# Design review: a minibinder against a WH1 domain

A tryptophan on a strand of the target was the landmark of this site, offering a binder both a ring to pack against and a backbone to hydrogen-bond with. The target was a WH1 domain-containing protein from Bilateria, possibly a single domain of it, and the binder was a 64-residue minibinder. All structures and binding effects described here are computed estimates, and confirming them would take experiments.

Target sequence: MCPLQKVQFQSCIATVKSDEQSICQARAAVMVYDDANKKWVPAGGSTGFSRVHIYHHTGNNAFRVVGRKIQDHQVVINCAIPKGLKYNQATQTFHQWRDARQVYGLNFGSKEDANVFATCMLSSSTT

Starting binder: DEEDDEELNFKGYSEDEKFEARAKIAARFERRYARKDPGWPTNLSGQILLMEYLNRQLDKAYAQ

Modelled complex:
């Protein structure tokens, strides 16, 4: 039995489900595009680094991005990763994608974090 | 790179075209900063600078 299922993730249950597992993490400032004002803004309202995970739901092989601000633990991104997602690596450290609701931007703290996250994102969206 | 410095104009662009053009803006930023400061943007000040650059270029693209 997987430790995540046994513990039920009591401290994280509000956002992360007991049948999900983090398959990578990276540090990035999370931005969203405010279409009404035609500007990028910090997700969650304030600039700062977040720890961003890709979670895998093992029961239905679904993936999503969940990120929490390091300073105050606010969830600033929680979006699904569908198959065929167009993940745009605009630069080595700034990546973006979109869904029907928002355009998301990740500005990574290092090229190493960006590479790890991009590899995981591409794997999650292709199989 | 004169082609990379072409003025962007979003007049008449679809949402798909705008998405791709926004990536172009970010690529211009990296080329300029990688040439001047390849260690950028590893800190909070650098993150703010990137967002401000993107937004300044978007203002120009929408004003065309």
């Amino acid at each position: 039995m997987c430790p995540l299922q046994k513990v039920q993730f009591q401290s994280c249950i509000a956002t992360v489900k007991s049948d999900e597992q983090s398959i990578c993490q990276a540090r990035a400032a999370v931005m969203v595009y405010d279409d009404a004002n035609k500007k990028w803004v910090p997700a969650g309202g304030s600039t700062g680094f977040s720890r961003v995970h890709i979670y895998h739901h093992t029961g239905n092989n679904a993936f999503r991005v969940v990120g929490r601000k390091i300073q105050d633990h606010q969830v600033v991104i929680n979006c699904a990763i569908p198959k065929g997602l167009k993940y745009n690596q605009a630069t080595q450290t700034f990546h973006q994608w979109r869904d029907a609701r928002q355009v998301y931007g990740l500005n990574f703290g290092s090229k190493e974090d960006a590479n790890v996250f991009a590899t995981c994102m591409l794997s999650s969206s292709t199989t | 790179d004169e082609e990379d410095d072409e003025e962007l104009n979003f007049k008449g662009y679809s949402e798909d075209e705008k998405f791709e053009a926004r990536a172009k803006i970010a690529a211009r930023f990296e080329r300029r900063y990688a040439r001047k400061d390849p260690g950028w943007p590893t800190n909070l000040s650098g993150q703010i600078l990137l967002m401000e650059y993107l937004n300044r270029q978007l203002d120009k693209a929408y004003a065309q």

The binder's first helix lay across target Phe94, Gln96 and Arg98, and its second covered target Met31, Trp40 and Asn107. Each variant carried one swap in the binder and was compared with the parent, the best design up to that point.

## The connecting loop and the first helix

D37N removed the charge from a loop aspartate that had no steady contact with the target. Predicted affinity was about the same, and the parent was kept. Asn37 made no lasting contact either, and the loss of a hydrogen bond from binder Gln47 to the target's Asn107 backbone carried no evident cost.

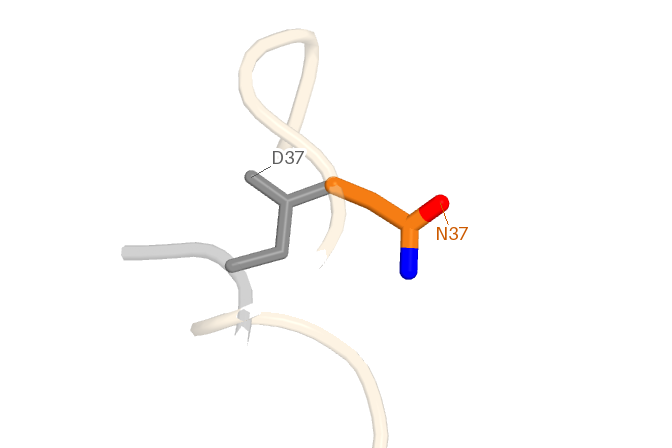
The D37N swap, with the old side chain gray and the new one orange; target residues, blue in close-ups, are too distant to appear here. Only one of the repeated predictions is pictured each time, with dashes for its possible hydrogen bonds; the description keeps to bonds found in a majority of the models.

F19Y added a hydroxyl to a ring that lay against target Asn88, Gln96, Trp97, Arg98 and Val103. The swap was predicted to stabilize the complex, and this variant became the parent. Tyr19 kept its main-chain hydrogen bond to Gln96 and all the packing except that with Asn88, while adding a hydrogen bond to the Gln96 backbone. Gaining a polar anchor without giving up the ring probably explained the benefit.

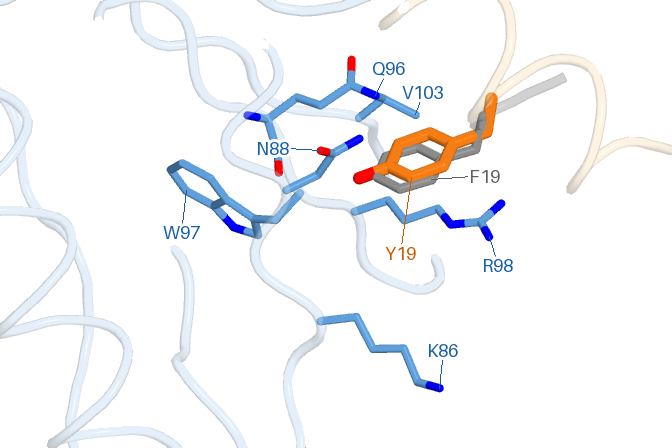
F19Y among target Asn88, Gln96, Trp97, Arg98 and Val103.

A26K put a long, charged side chain in place of an alanine resting on target Phe94. The calculation strongly disfavored it. No reliable binding pose emerged, so the reason could only be inferred: lysine may not have fitted where the helix came so close to the target's ring.

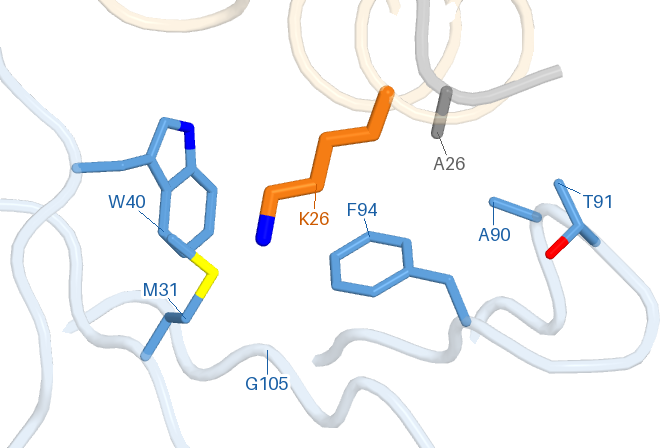
A26K with target Met31, Trp40, Ala90, Thr91 and Phe94.

E20M replaced a glutamate that only grazed target Asn88. The variant ranked level with the parent. Methionine did settle against Asn88, but a nonpolar contact with this polar residue apparently added little.

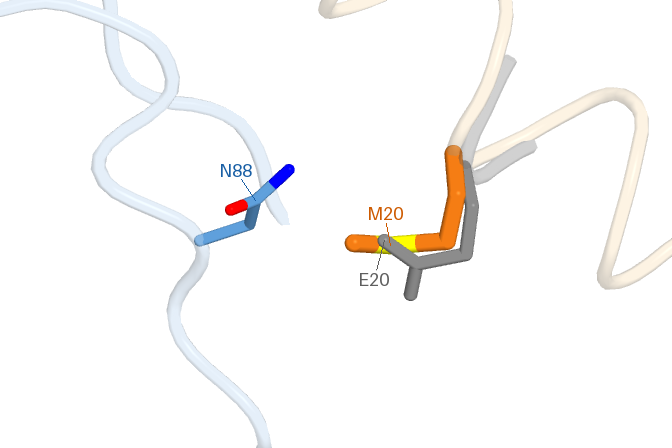
E20M beside target Asn88.

## The Trp40 strand and the rim of the site

M51V shortened a second-helix methionine that reached across target Met31, Trp40, Val41 and Pro42. Predicted affinity was lower. Valine touched only Met31, and binder Gln47 lost contact with target Ala29. The short, branched side chain probably could not span this nonpolar patch.

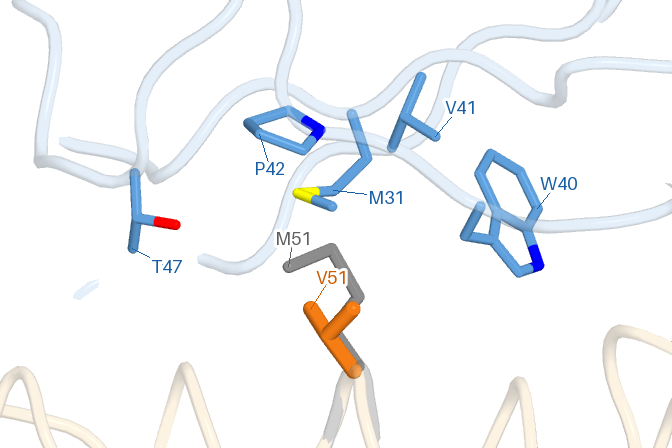
M51V facing target Met31, Trp40, Val41 and Pro42.

E30D trimmed a first-helix glutamate lying against target Thr91. The calculation showed no real preference. Aspartate held the same contact, suggesting that the extra length was unnecessary.

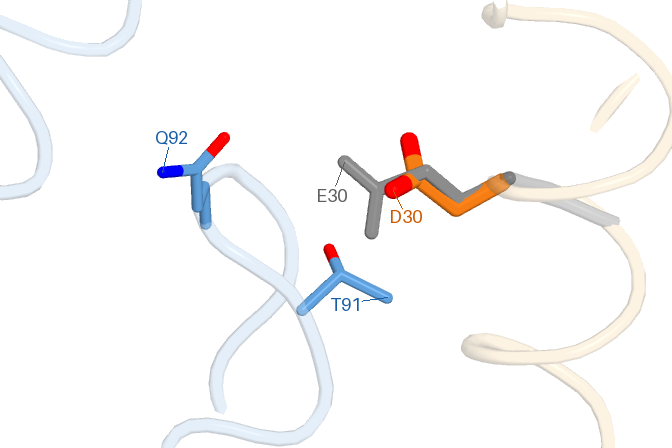
E30D near target Thr91 and Gln92.

Near the end of the second helix, Y62Q exchanged a ring that leaned on target Lys38 for an amide. It scored about even with the parent. Gln62 stayed against Lys38 and hydrogen-bonded to its backbone, perhaps making up for the lost ring surface.

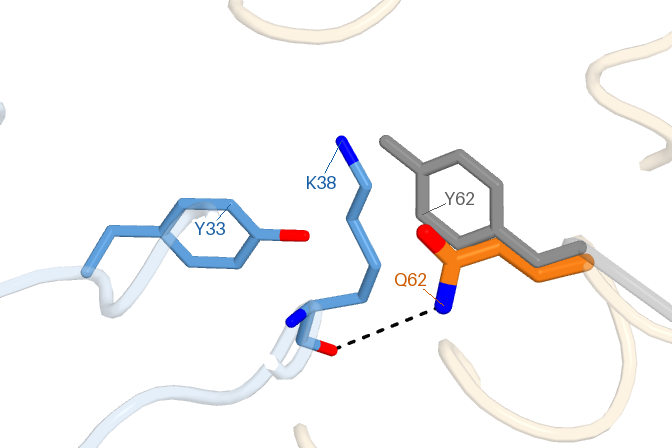
Y62Q with target Tyr33 and Lys38.

M51H placed a polar ring where methionine had covered target Met31 and the stretch from Trp40 to Pro42. This swap was predicted to destabilize the complex. Histidine kept Met31 and Trp40 and bonded to the Trp40 backbone, but let go of Val41 and Pro42, and binder Gln47 again left target Ala29. The hydrogen bond seemingly did not repay the lost nonpolar packing.

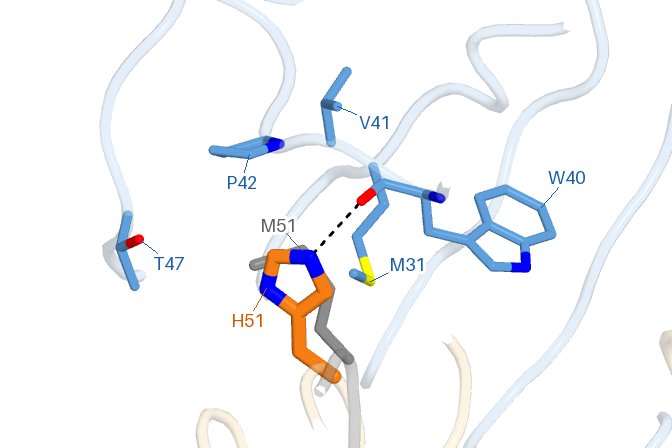
M51H alongside target Met31, Trp40, Val41 and Pro42.

E20Q neutralized the first-helix glutamate at the edge of target Asn88. Predicted affinity hardly moved. Glutamine made equally little contact, and together with the methionine result this suggested a tolerant position. Binder Tyr19 lost its added bond to the target's Gln96 backbone in this model, a caution against giving that bond too much credit.

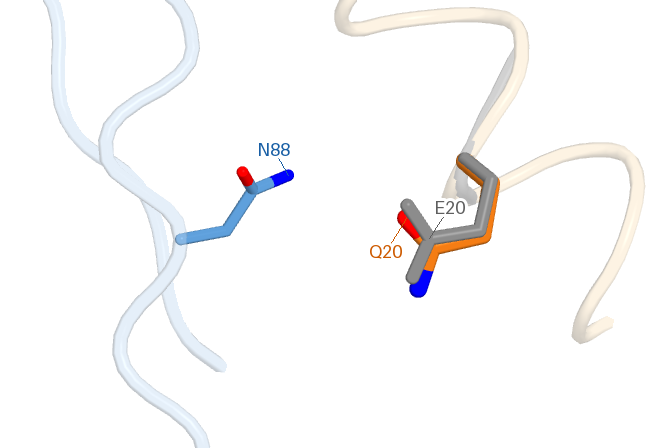
E20Q next to target Asn88.

D16S removed the first-helix carboxylate that formed a salt bridge with target Arg98. The variant ranked alongside the parent, which still carried F19Y alone. Serine hydrogen-bonded to Arg98 instead, so a neutral polar partner appeared to be enough.

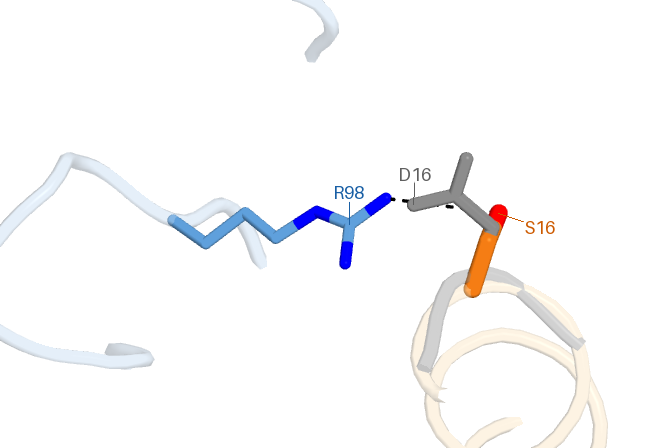
D16S and target Arg98.

## The second helix over Met31, Phe94 and Trp40

L50F introduced an aromatic ring in place of a leucine that touched target Phe94 and Asn107. Predicted affinity was much higher, and F19Y+L50F became the parent. Phe50 kept both contacts and also reached target Met31, probably filling the space more completely. In the connecting loop, the binder's own Trp40 now met target Asn107, and binder Thr42 hydrogen-bonded to the backbone of target Gly109, which may have contributed.

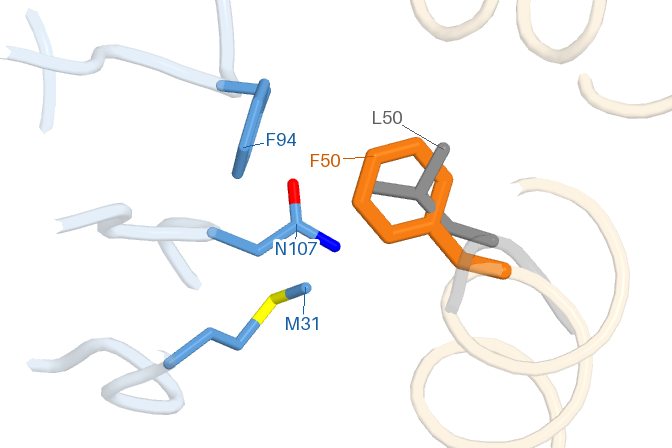
L50F among target Met31, Phe94 and Asn107.

M51L substituted leucine for the methionine spanning target Met31, Trp40, Val41 and Pro42. It was neither favored nor disfavored, and methionine stayed. Leucine gave up Met31 and Val41 but held both Trp40 and Pro42, which neither valine nor histidine had done. That pair may have been the important part of the patch, although the newly present Phe50 could also have compensated at Met31.

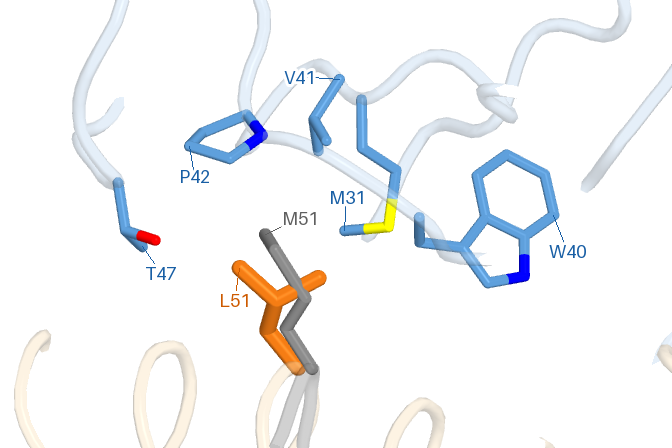
M51L with target Met31, Trp40, Val41 and Pro42.

N55E brought a negative charge to a position where asparagine lay against target Lys39 and Trp40 and hydrogen-bonded to the Trp40 backbone. The variant scored far below the parent. Glutamate merely brushed Lys39, and first-helix contacts with target Ala90 and Phe94 also disappeared. An amide can donate a hydrogen bond as well as accept one, and the longer carboxylate probably could not reproduce that pairing with the strand.

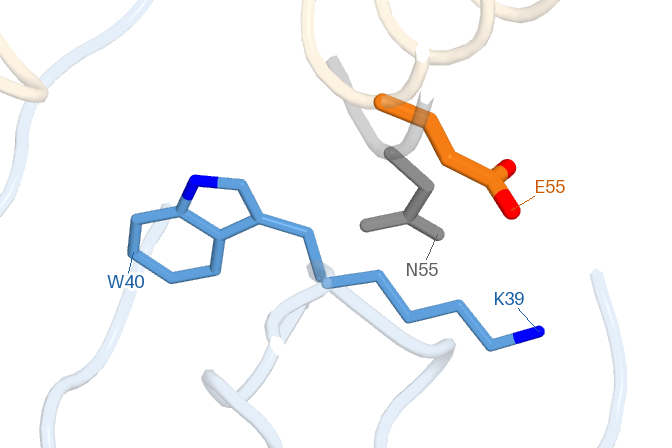
N55E beside target Lys39 and Trp40.

F50Y added a hydroxyl to the ring seated among target Met31, Phe94 and Asn107. The swap was predicted to destabilize the complex greatly. Tyrosine touched the same residues, so its contacts alone did not explain the drop, though binder Thr42 lost its bond to target Gly109. Burying a hydroxyl without a partner was one plausible cost.

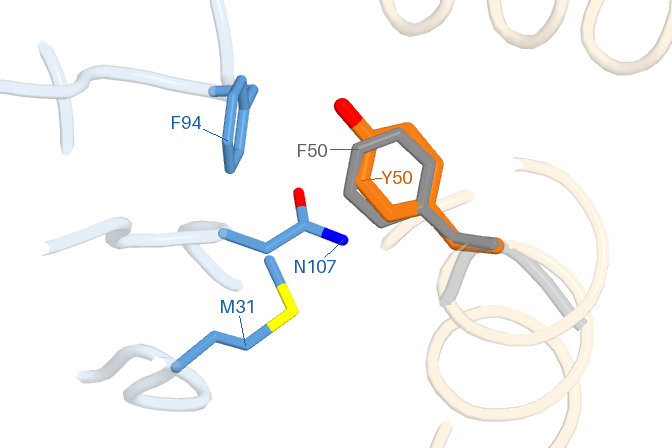
F50Y facing target Met31, Phe94 and Asn107.

F50A cut the same side chain, with its contacts to Met31, Phe94 and Asn107, back to a methyl group. It ranked far lower than the parent. Alanine retained only a glancing contact with Asn107, and the Thr42 bond was again lost. The position appeared to need both bulk and a fully nonpolar side chain.

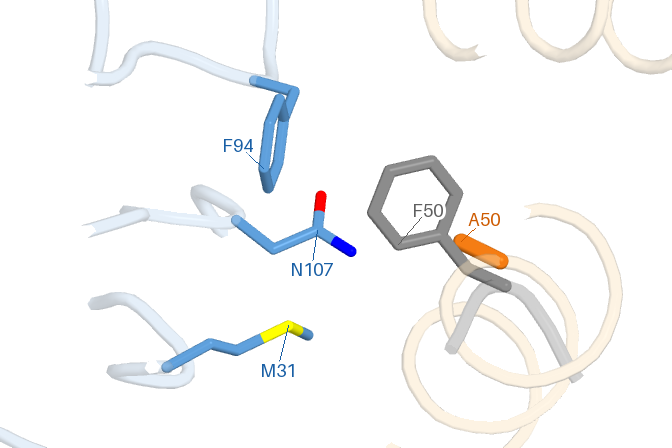
F50A with target Met31, Phe94 and Asn107.

## Along the first helix from Gln96

Y19R put arginine in place of the tyrosine that, in this parent, lay on target Gln96, Arg98 and Val103. Predicted affinity was much lower. Arg19 touched Asn88 and Gln96 and kept the main-chain bond, but lost Arg98 and Val103, and the salt bridge from binder Asp16 to Arg98 broke. Losing the ring and placing a positive charge near Arg98 probably both counted against it.

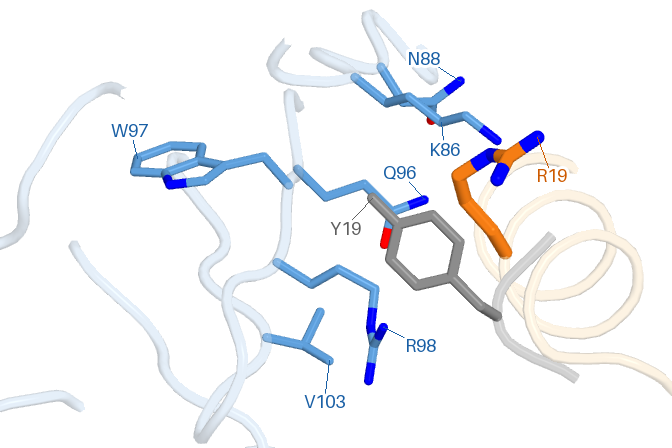
Y19R among target Asn88, Gln96, Arg98 and Val103.

R22V replaced an arginine resting on target Tyr33 with a small, nonpolar residue. The calculation favored it, making F19Y+R22V+L50F the parent. Val22 sat against target Trp40 and Gln96, and a compact hydrocarbon likely suited the tryptophan surface. Elsewhere, binder Tyr19 regained target Trp97 and binder Gln47 regained target Ala29, while binder Ala26 lost contact with target Phe94.

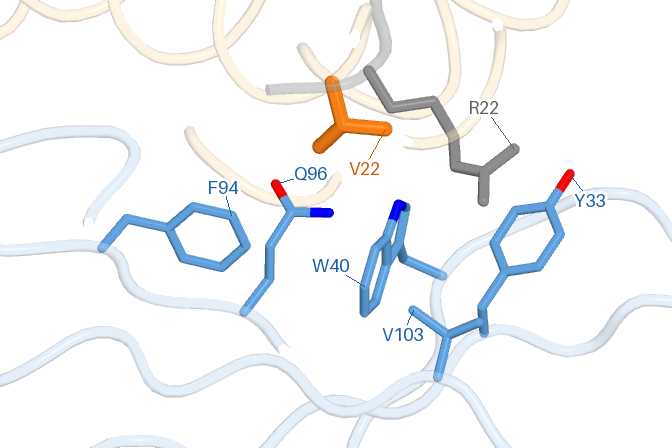
R22V with target Tyr33, Trp40, Phe94 and Gln96.

A34I enlarged an alanine late in the first helix that made no consistent target contact. This variant scored below the parent. Isoleucine did not engage the target either, but binder Trp40 lost its contact with target Asn107 and binder Thr42 its bond to target Gly109. The added bulk may have acted indirectly by shifting the loop.

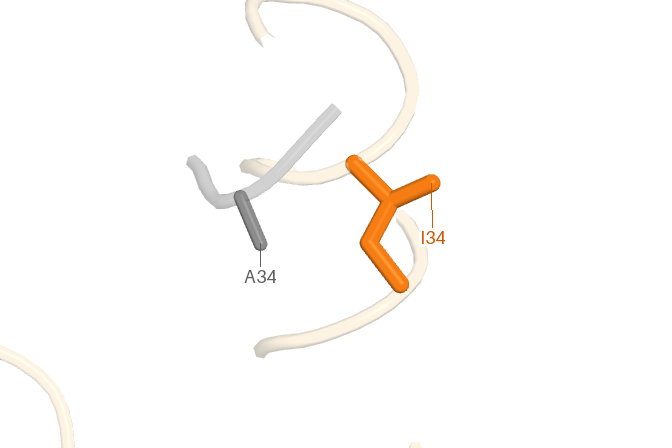
A34I, with no target residue near enough to be drawn.

## The backbone at Lys39 and Trp40

N55W set a large aromatic group in place of the asparagine that touched target Lys39 and Trp40 and bonded to the latter's backbone. It was strongly disfavored by the calculation. The binder could not be placed on the target with confidence, leaving no contacts to interpret. As with glutamate, the likely problem was the loss of a small amide matched to the strand.

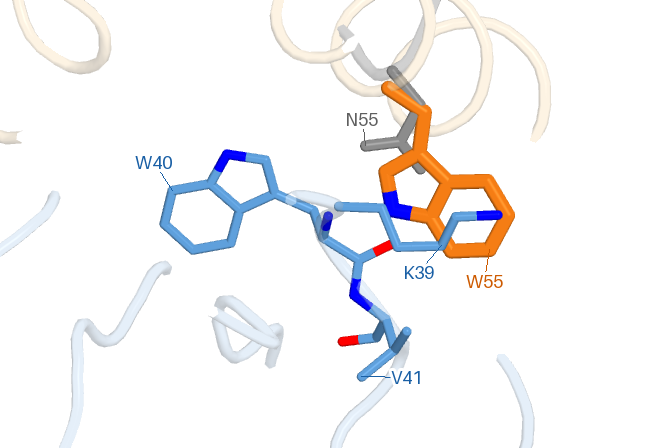
N55W laid onto the parent's pose, with target Lys39, Trp40 and Val41.

## The interface as a whole

The highest-ranked design was F19Y+R22V+L50F. It scored far above the starting binder, and its interface was predicted with confidence.

Final binder: DEEDDEELNFKGYSEDEKYEAVAKIAARFERRYARKDPGWPTNLSGQILFMEYLNRQLDKAYAQ

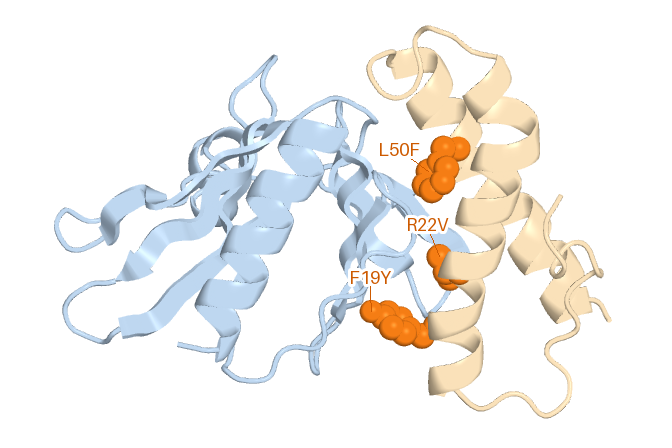
The final complex, with the target pale blue, the binder pale orange and the side chains that differ from the start as orange spheres.

The predictions favored a nonpolar center flanked by hydrogen bonds to the target's backbone. The largest gain came from phenylalanine at binder position 50, against target Met31, Phe94 and Asn107. Tyrosine was preferred at 19, beside target Gln96 and Arg98, and valine at 22, against target Trp40. Position 51 did best with methionine or leucine, nonpolar and long enough to reach target Trp40 and Pro42, and position 55 with asparagine bonded to the Trp40 backbone. Binder Gln47 and Leu54 also sat in the interface but were never varied.

The swaps tried at binder positions 16, 20, 30, 37 and 62 made little difference, even when they added a contact. The calculation argued against a hydroxyl or a smaller side chain at 50, arginine at 19, valine or histidine at 51, and glutamate or tryptophan at 55. It also favored keeping alanine at 26 and 34 over the larger residues tried, even though position 34 had no steady contact with the target.